Fitting a minibinder to the RNA polymerase omega subunit

A binder at this site has to cover exposed hydrophobic side chains on several helices while accommodating the charged and polar groups around them. Burying hydrocarbon is generally favorable, but taking water from a charge is costly unless a partner replaces it. The target is DNA-directed RNA polymerase subunit omega from Rhodopirellula baltica.

Target sequence: MLEELKEEEIVNKIGGRFKLSTLIQKRLVQLNQGSRALVSVDTHDKMSIVLQEIVQDKIFLNMENEIETVDDLDAIVAASEAPELDPSDL

The starting binder, with 69 residues and three helices: SMELKEFKSRLNKAKNKIIRKIRAIKSDSDRFKDKMIRKLLTFVDILVEIFKSDPEKGEEMLFTFEEVV

The binder's second helix supplies most of the contacts, with the first and third contributing on either side. Every structure and effect described here is computed from a prediction of the complex, and none is measured. Each variant is made from the running best and compared with it.

Changing binder Thr42 to Ile strengthens the modelled interaction. Both side chains lie on the second helix against target Arg17 and Leu20. Isoleucine offers more hydrocarbon and no hydroxyl, which probably suits the leucine and the nonpolar stem of the arginine. This variant becomes the running best.

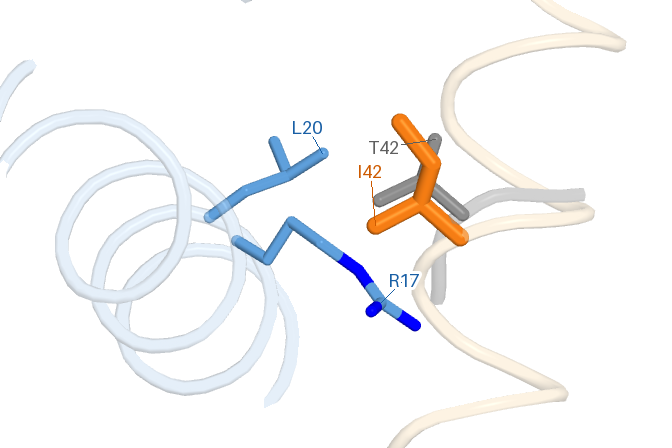
Thr42 to Ile beside target Arg17 and Leu20, with the old side chain gray, the new one orange and target residues blue. Here and below, any dashes link polar atoms that lie close in one sampled model; only those that persist from model to model count as bonds in the text.

With Asp45 to Ala and Met61 to Arg, the modelled interaction gets far weaker. In the running best, binder Asp45 grazes target Arg17, and Met61 on the third helix rests against target Gln25. The variant has no reliable placement. Removing an acid and adding a base may be unfavorable near a target arginine, but the two effects cannot be separated.

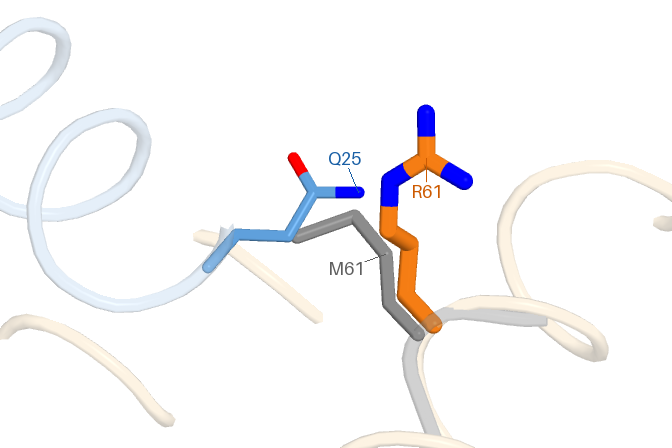
Met61 to Arg near target Gln25, with the variant laid onto the earlier pose.

Leu40 to Ile together with Val68 to Gln also greatly weakens the modelled interaction. Binder Leu40 lightly touches target Met47 and Leu51, while Val68, near the binder's end, meets target Leu28 and Lys46. The new contacts are uncertain. Either branching close to the helical backbone at 40 or a polar amide at 68 could be responsible.

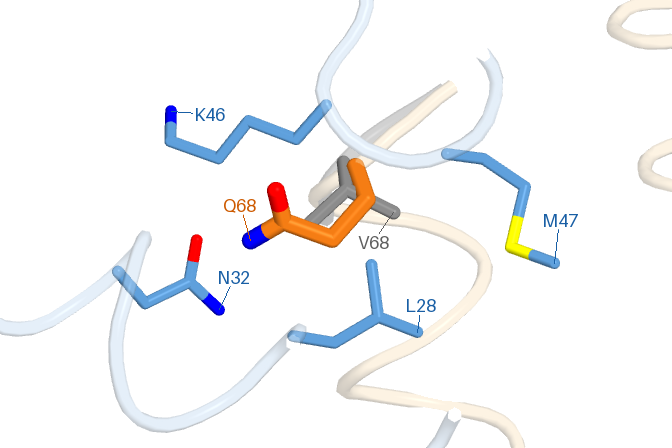
Val68 to Gln, overlaid on the earlier pose near target Leu28, Asn32, Lys46 and Met47.

Binder Asp45 to Met, on its own, leaves the modelled interaction far weaker. The aspartate's marginal contact with target Arg17 hardly explains so large a loss, and the variant cannot be placed with confidence. Since both replacements of this acid remove its charge, longer-range attraction may matter.

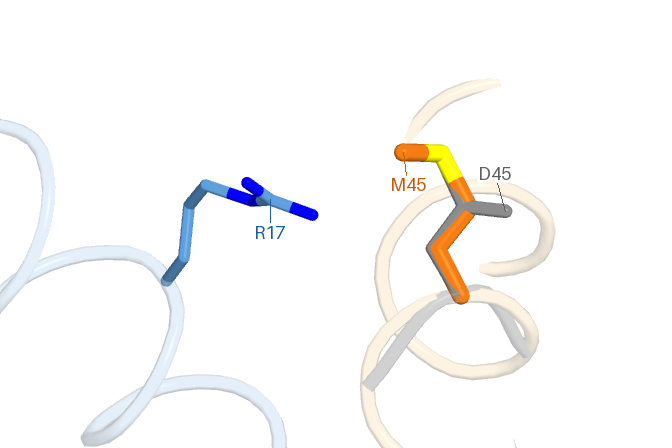
Binder Asp45 to Met beside target Arg17, overlaid on the earlier pose.

Pairing Lys35 to Asn with Ile42 to Lys sharply weakens the modelled interaction. Binder Lys35 lies against target Val55, and Ile42 against target Arg17 and Leu20, but no dependable arrangement emerges for the variant. Lysine at 42 would bring like charges together, and the shorter asparagine might not reach the valine.

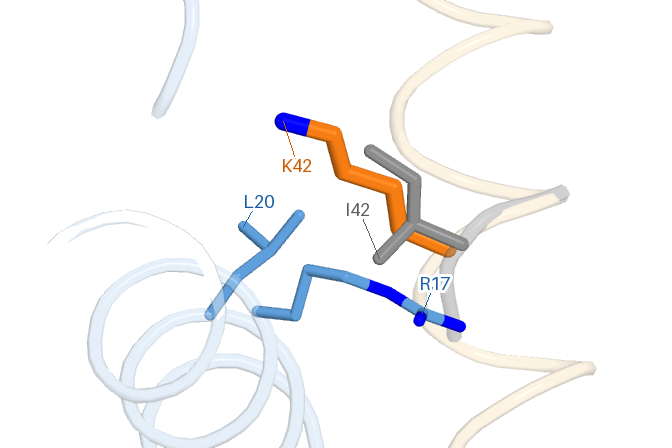
Ile42 to Lys near target Arg17 and Leu20, overlaid on the earlier pose.

Phe65 to Trp makes the modelled interaction much weaker. The phenylalanine reaches from the binder's third helix to target Met47. Tryptophan's larger double ring may not fit that space, although the variant's geometry is too uncertain to show a clash.

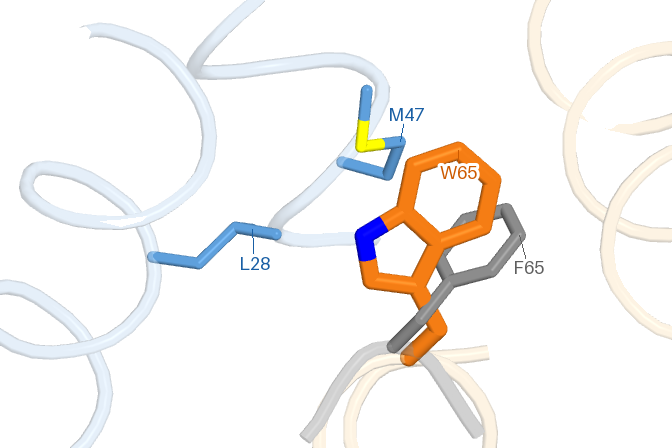
Phe65 to Trp near target Leu28 and Met47, overlaid on the earlier pose.

For Ile22 to Lys with Ser27 to Asn, the modelled interaction gets weaker. Ile22, on the binder's first helix, only brushes target Ser48 and Leu51, and Ser27 in the following loop just reaches target Asp42. The variant's placement is doubtful. A charge beside the target leucine is a plausible cost, though the loop mutation may contribute.

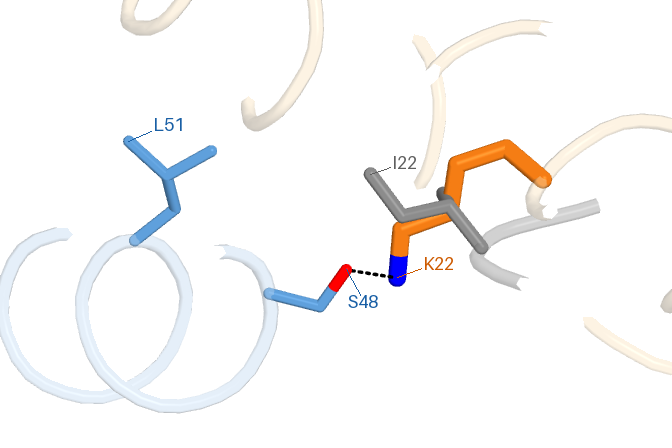
Ile22 to Lys with target Ser48 and Leu51.

When Met36 to Leu accompanies Phe43 to Asn, the modelled interaction becomes much weaker. Both positions are on the binder's second helix, where Met36 lies against target Ser48, Leu51 and Gln52, and Phe43 against target Ser21, Ile24 and Met47. Where the variant sits is unclear. Trading a broad ring for a small polar amide is the more drastic change and could leave hydrophobic surface uncovered, but the leucine's share of the loss is unknown.

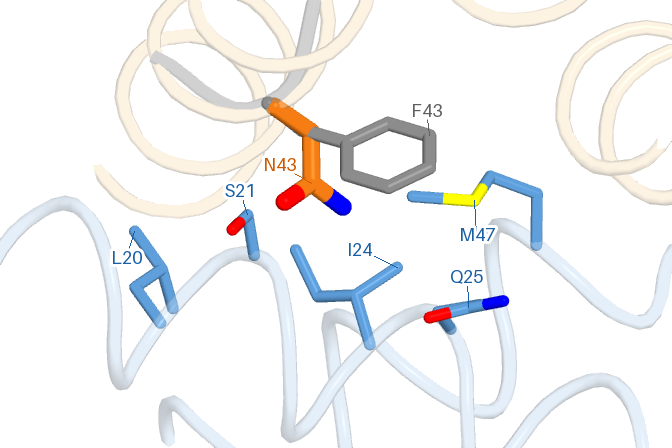
Phe43 to Asn near target Leu20, Ser21, Ile24, Gln25 and Met47, overlaid on the earlier pose.

Asp28 to Glu combined with Leu40 to Arg gives a far weaker modelled interaction. Binder Asp28 hydrogen bonds from the loop to target Gln52, and Leu40 sits at the edge of target Met47 and Leu51. There are no trustworthy new contacts to inspect, but arginine would carry a charge into hydrophobic surroundings, and the longer glutamate could disturb the loop.

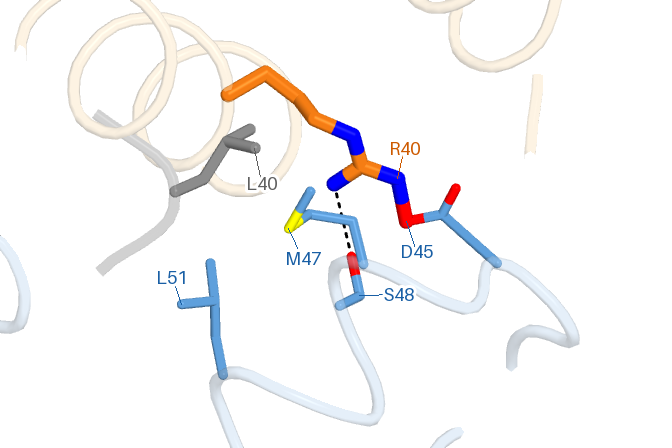
Leu40 to Arg with target Asp45, Met47, Ser48 and Leu51.

Mutating Ile22 to Phe weakens the modelled interaction. The ring makes fuller contact with target Ser48 and Leu51 than isoleucine does, but binder Asp28 loses its hydrogen bond to target Gln52, and binder Met36 leaves target Ser48. The extra bulk seems to gain local packing at its neighbors' expense.

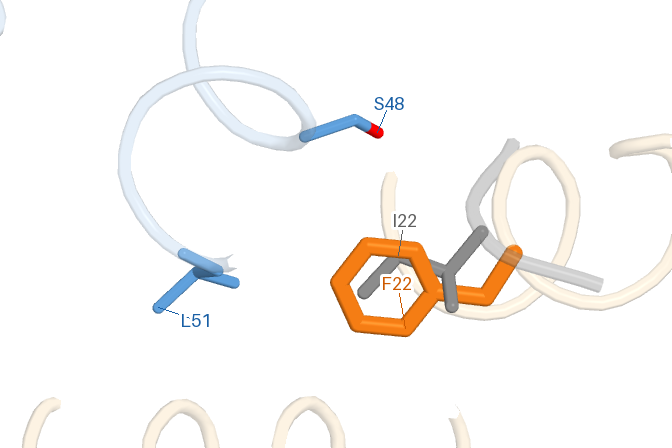
Ile22 to Phe beside target Ser48 and Leu51, with the old binder laid onto the new pose.

Phe43 to Asp greatly weakens the modelled interaction. From the binder's second helix, Phe43 covers target Ser21, Ile24 and Met47, whereas the variant finds no convincing position. Like asparagine, this short polar side chain presumably cannot replace the ring's nonpolar surface. The running best still carries only Thr42 to Ile.

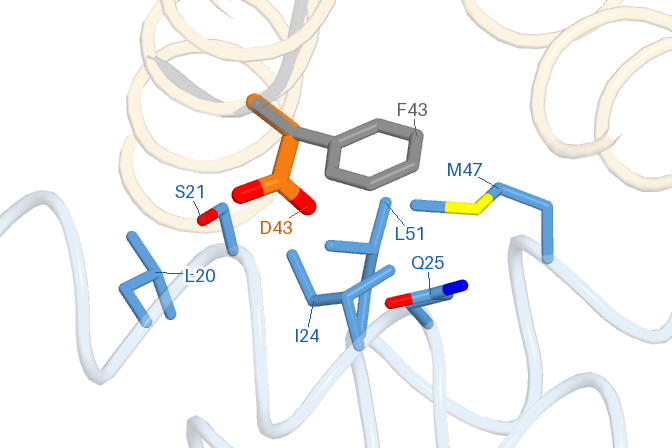
Phe43 to Asp near target Ser21, Ile24 and Met47, overlaid on the earlier pose.

With Ile46 to Thr, the modelled interaction gets stronger. This second-helix position keeps its contacts with target Arg17 and Ser21 and adds target Phe18. Threonine's smaller size and mix of methyl and hydroxyl may suit this partly polar patch, although no new hydrogen bond appears. The mutation is carried forward.

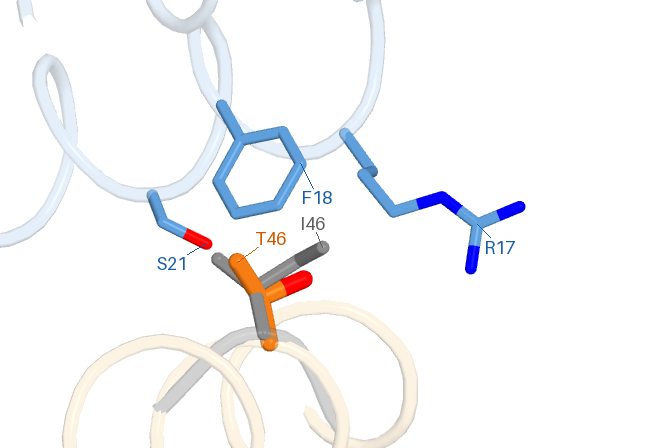
Ile46 to Thr beside target Arg17, Phe18 and Ser21, with the old binder laid onto the new pose.

Asp28 to Val and Lys39 to Leu together strengthen the modelled interaction. Binder Lys39 lies against target Leu20, Ile54 and Val55, while the leucine meets target Ile10 and Ile54. Val28 gives up the hydrogen bond to target Gln52, retaining a faint contact. Elsewhere, binder Arg38 gains contact with target Glu7, and binder Lys21 loses its salt bridge to target Asp45. Removing a charge from a hydrophobic patch is a reasonable explanation, but neither mutation is tested alone. Both join the running best.

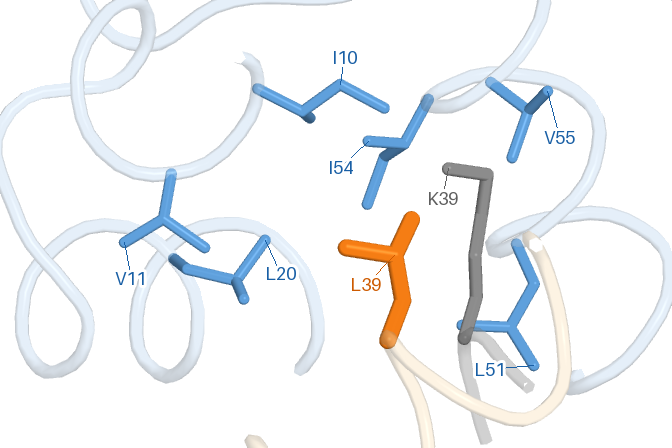
Lys39 to Leu among target Ile10, Leu20, Ile54 and Val55.

Phe32 to Thr with Phe43 to Tyr leaves the modelled interaction about the same. Binder Phe32 contacts target Gln52, Val55 and Gln56, whereas threonine only skims Val55. Tyr43 preserves the ring's contacts and adds a hydrogen bond to target Gln25. Binder Leu39 also reaches target Leu20, while binder Arg31 approaches the like charge of target Lys6. Gains and losses may cancel, and the running best stands.

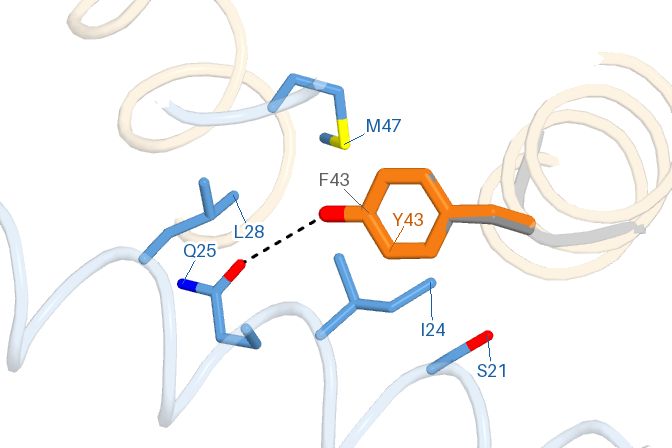
Phe43 to Tyr with target Ser21, Ile24, Gln25, Leu28 and Met47.

Lys35 to Leu plus Leu40 to Phe produces a stronger modelled interaction. Where binder Lys35 meets only target Val55, leucine also reaches target Lys6, Glu7 and Ile10. Phe40 extends its position's contact from target Met47 to Leu51 as well. Binder Ser27 gains a backbone hydrogen bond to target Asp42, and binder Phe32 leaves target Gln52. Both mutations plausibly improve nonpolar coverage along the second helix, and they are kept as a pair.

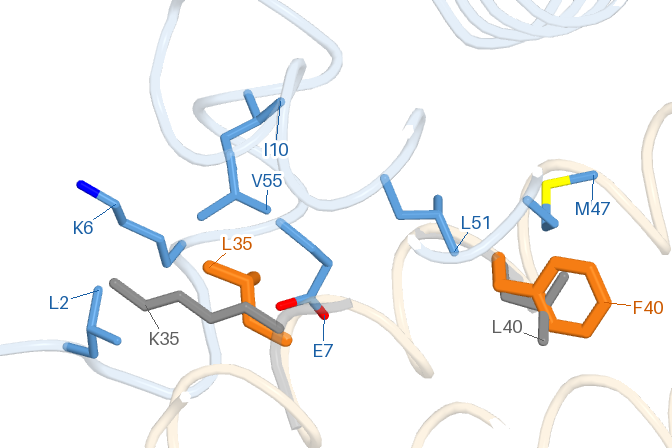
Lys35 to Leu and Leu40 to Phe with target Lys6, Glu7, Ile10, Met47, Leu51 and Val55.

After Val44 to Ala and Phe65 to Met, the modelled interaction is essentially unchanged. Binder position 44 has no consistent target contact in either form, and Met65 touches target Met47 more lightly than the ring does. Flexible methionine may be accommodated where bulky tryptophan is not, though the surrounding design now differs. Neither mutation is kept.

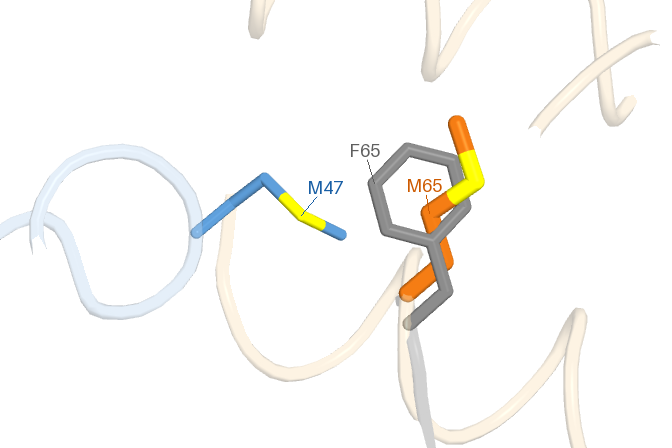
Phe65 to Met beside target Met47.

Combining Ile18 to Ala with Phe32 to Thr makes the modelled interaction stronger. Alanine gives up Ile18's contact from the first helix to target Met47. Phe32 by now has no lasting contact, and threonine only grazes target Gln52 and Val55. Binder Ser27, Arg31 and Arg38 gain packing against target Asp42, Glu3 and Glu4, respectively, while binder Thr46 loses target Arg17. The mutated residues' own contacts do not explain the gain; smaller side chains may let the binder settle differently. Both are carried forward.

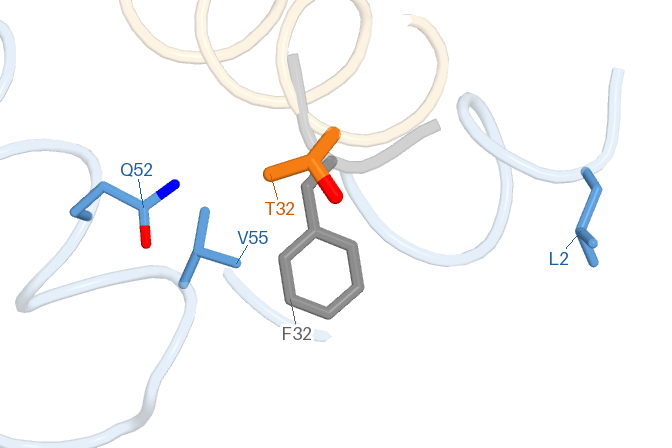
Phe32 to Thr with target Leu2, Gln52 and Val55.

Phe43 to Tyr, now alone, makes no appreciable difference to the modelled interaction. Either ring covers target Ser21, Ile24 and Met47, and this time the hydroxyl forms no hydrogen bond to the target. The shared ring appears to be what matters, and phenylalanine stays.

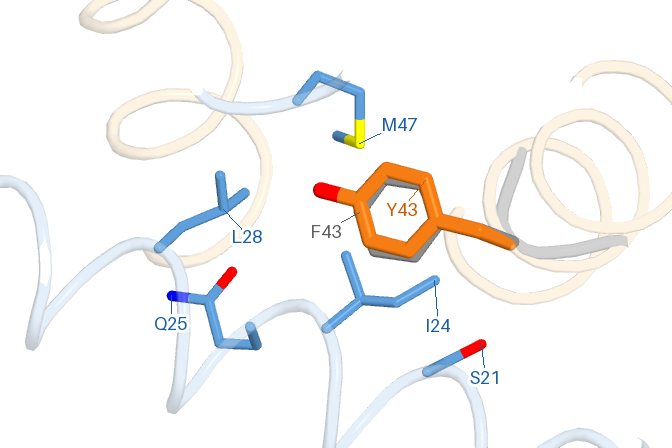
Phe43 to Tyr among target Ser21, Ile24, Gln25, Leu28 and Met47.

Thr46 to Asp with Met61 to Lys weakens the modelled interaction. Binder Asp46 hydrogen bonds to target Ser21 but loses threonine's contact with target Phe18. Lys61 keeps methionine's contact with target Gln25 but not with Ser21. Although binder Leu39 and Phe43 gain target Leu20 and Gln25, respectively, binder Lys26 and Ser27 lose their hydrogen bonds to target Asp42. The losses may outweigh the gains, and neither mutation is retained.

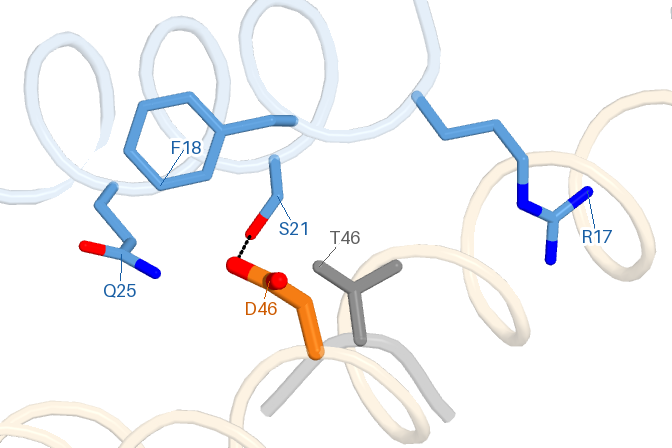
Thr46 to Asp with target Arg17, Phe18, Ser21 and Gln25.

The best design overall carries Ile18 to Ala, Asp28 to Val, Phe32 to Thr, Lys35 to Leu, Lys39 to Leu, Leu40 to Phe, Thr42 to Ile and Ile46 to Thr. Its modelled interaction is far stronger than the starting binder's, and its interface is predicted with confidence.

Final sequence: SMELKEFKSRLNKAKNKAIRKIRAIKSVSDRTKDLMIRLFLIFVDTLVEIFKSDPEKGEEMLFTFEEVV

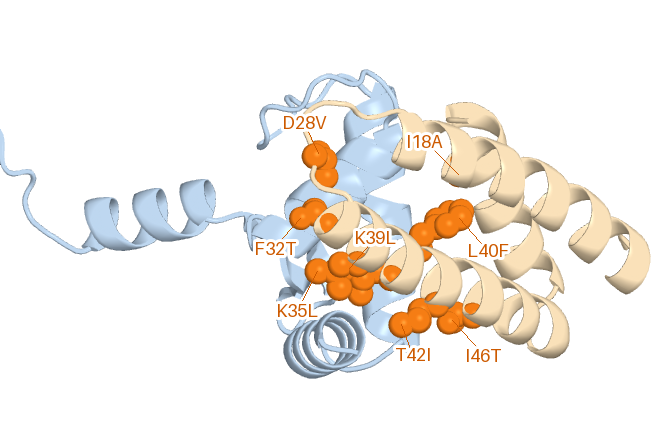
The final complex, with the target pale blue, the binder pale orange and side chains that differ from the start as orange spheres.

The predictions favor a hydrophobic face on the binder's second helix. Leu35 and Leu39 cover target Ile10, Met36 and Phe40 meet target Leu51, and Ile42 lies against target Arg17 and Leu20. Position 43 suits an aromatic ring over target Ile24 and Met47, and position 46 suits small, neutral threonine beside target Phe18 and Ser21. Polar contacts frame this face in the final model: binder Arg38 forms salt bridges with target Glu4 and Glu7, binder Lys26 and Ser27 hydrogen bond to target Asp42, and binder Thr64 does so to target Gln25.

The predictions also favor keeping binder Asp45 and avoiding extra bulk at 22 and 65. Variants that put a new charge at binder positions 22, 40, 42, 43, 46 or 61 all have weaker modelled interactions, although only at 43 is that change tested alone.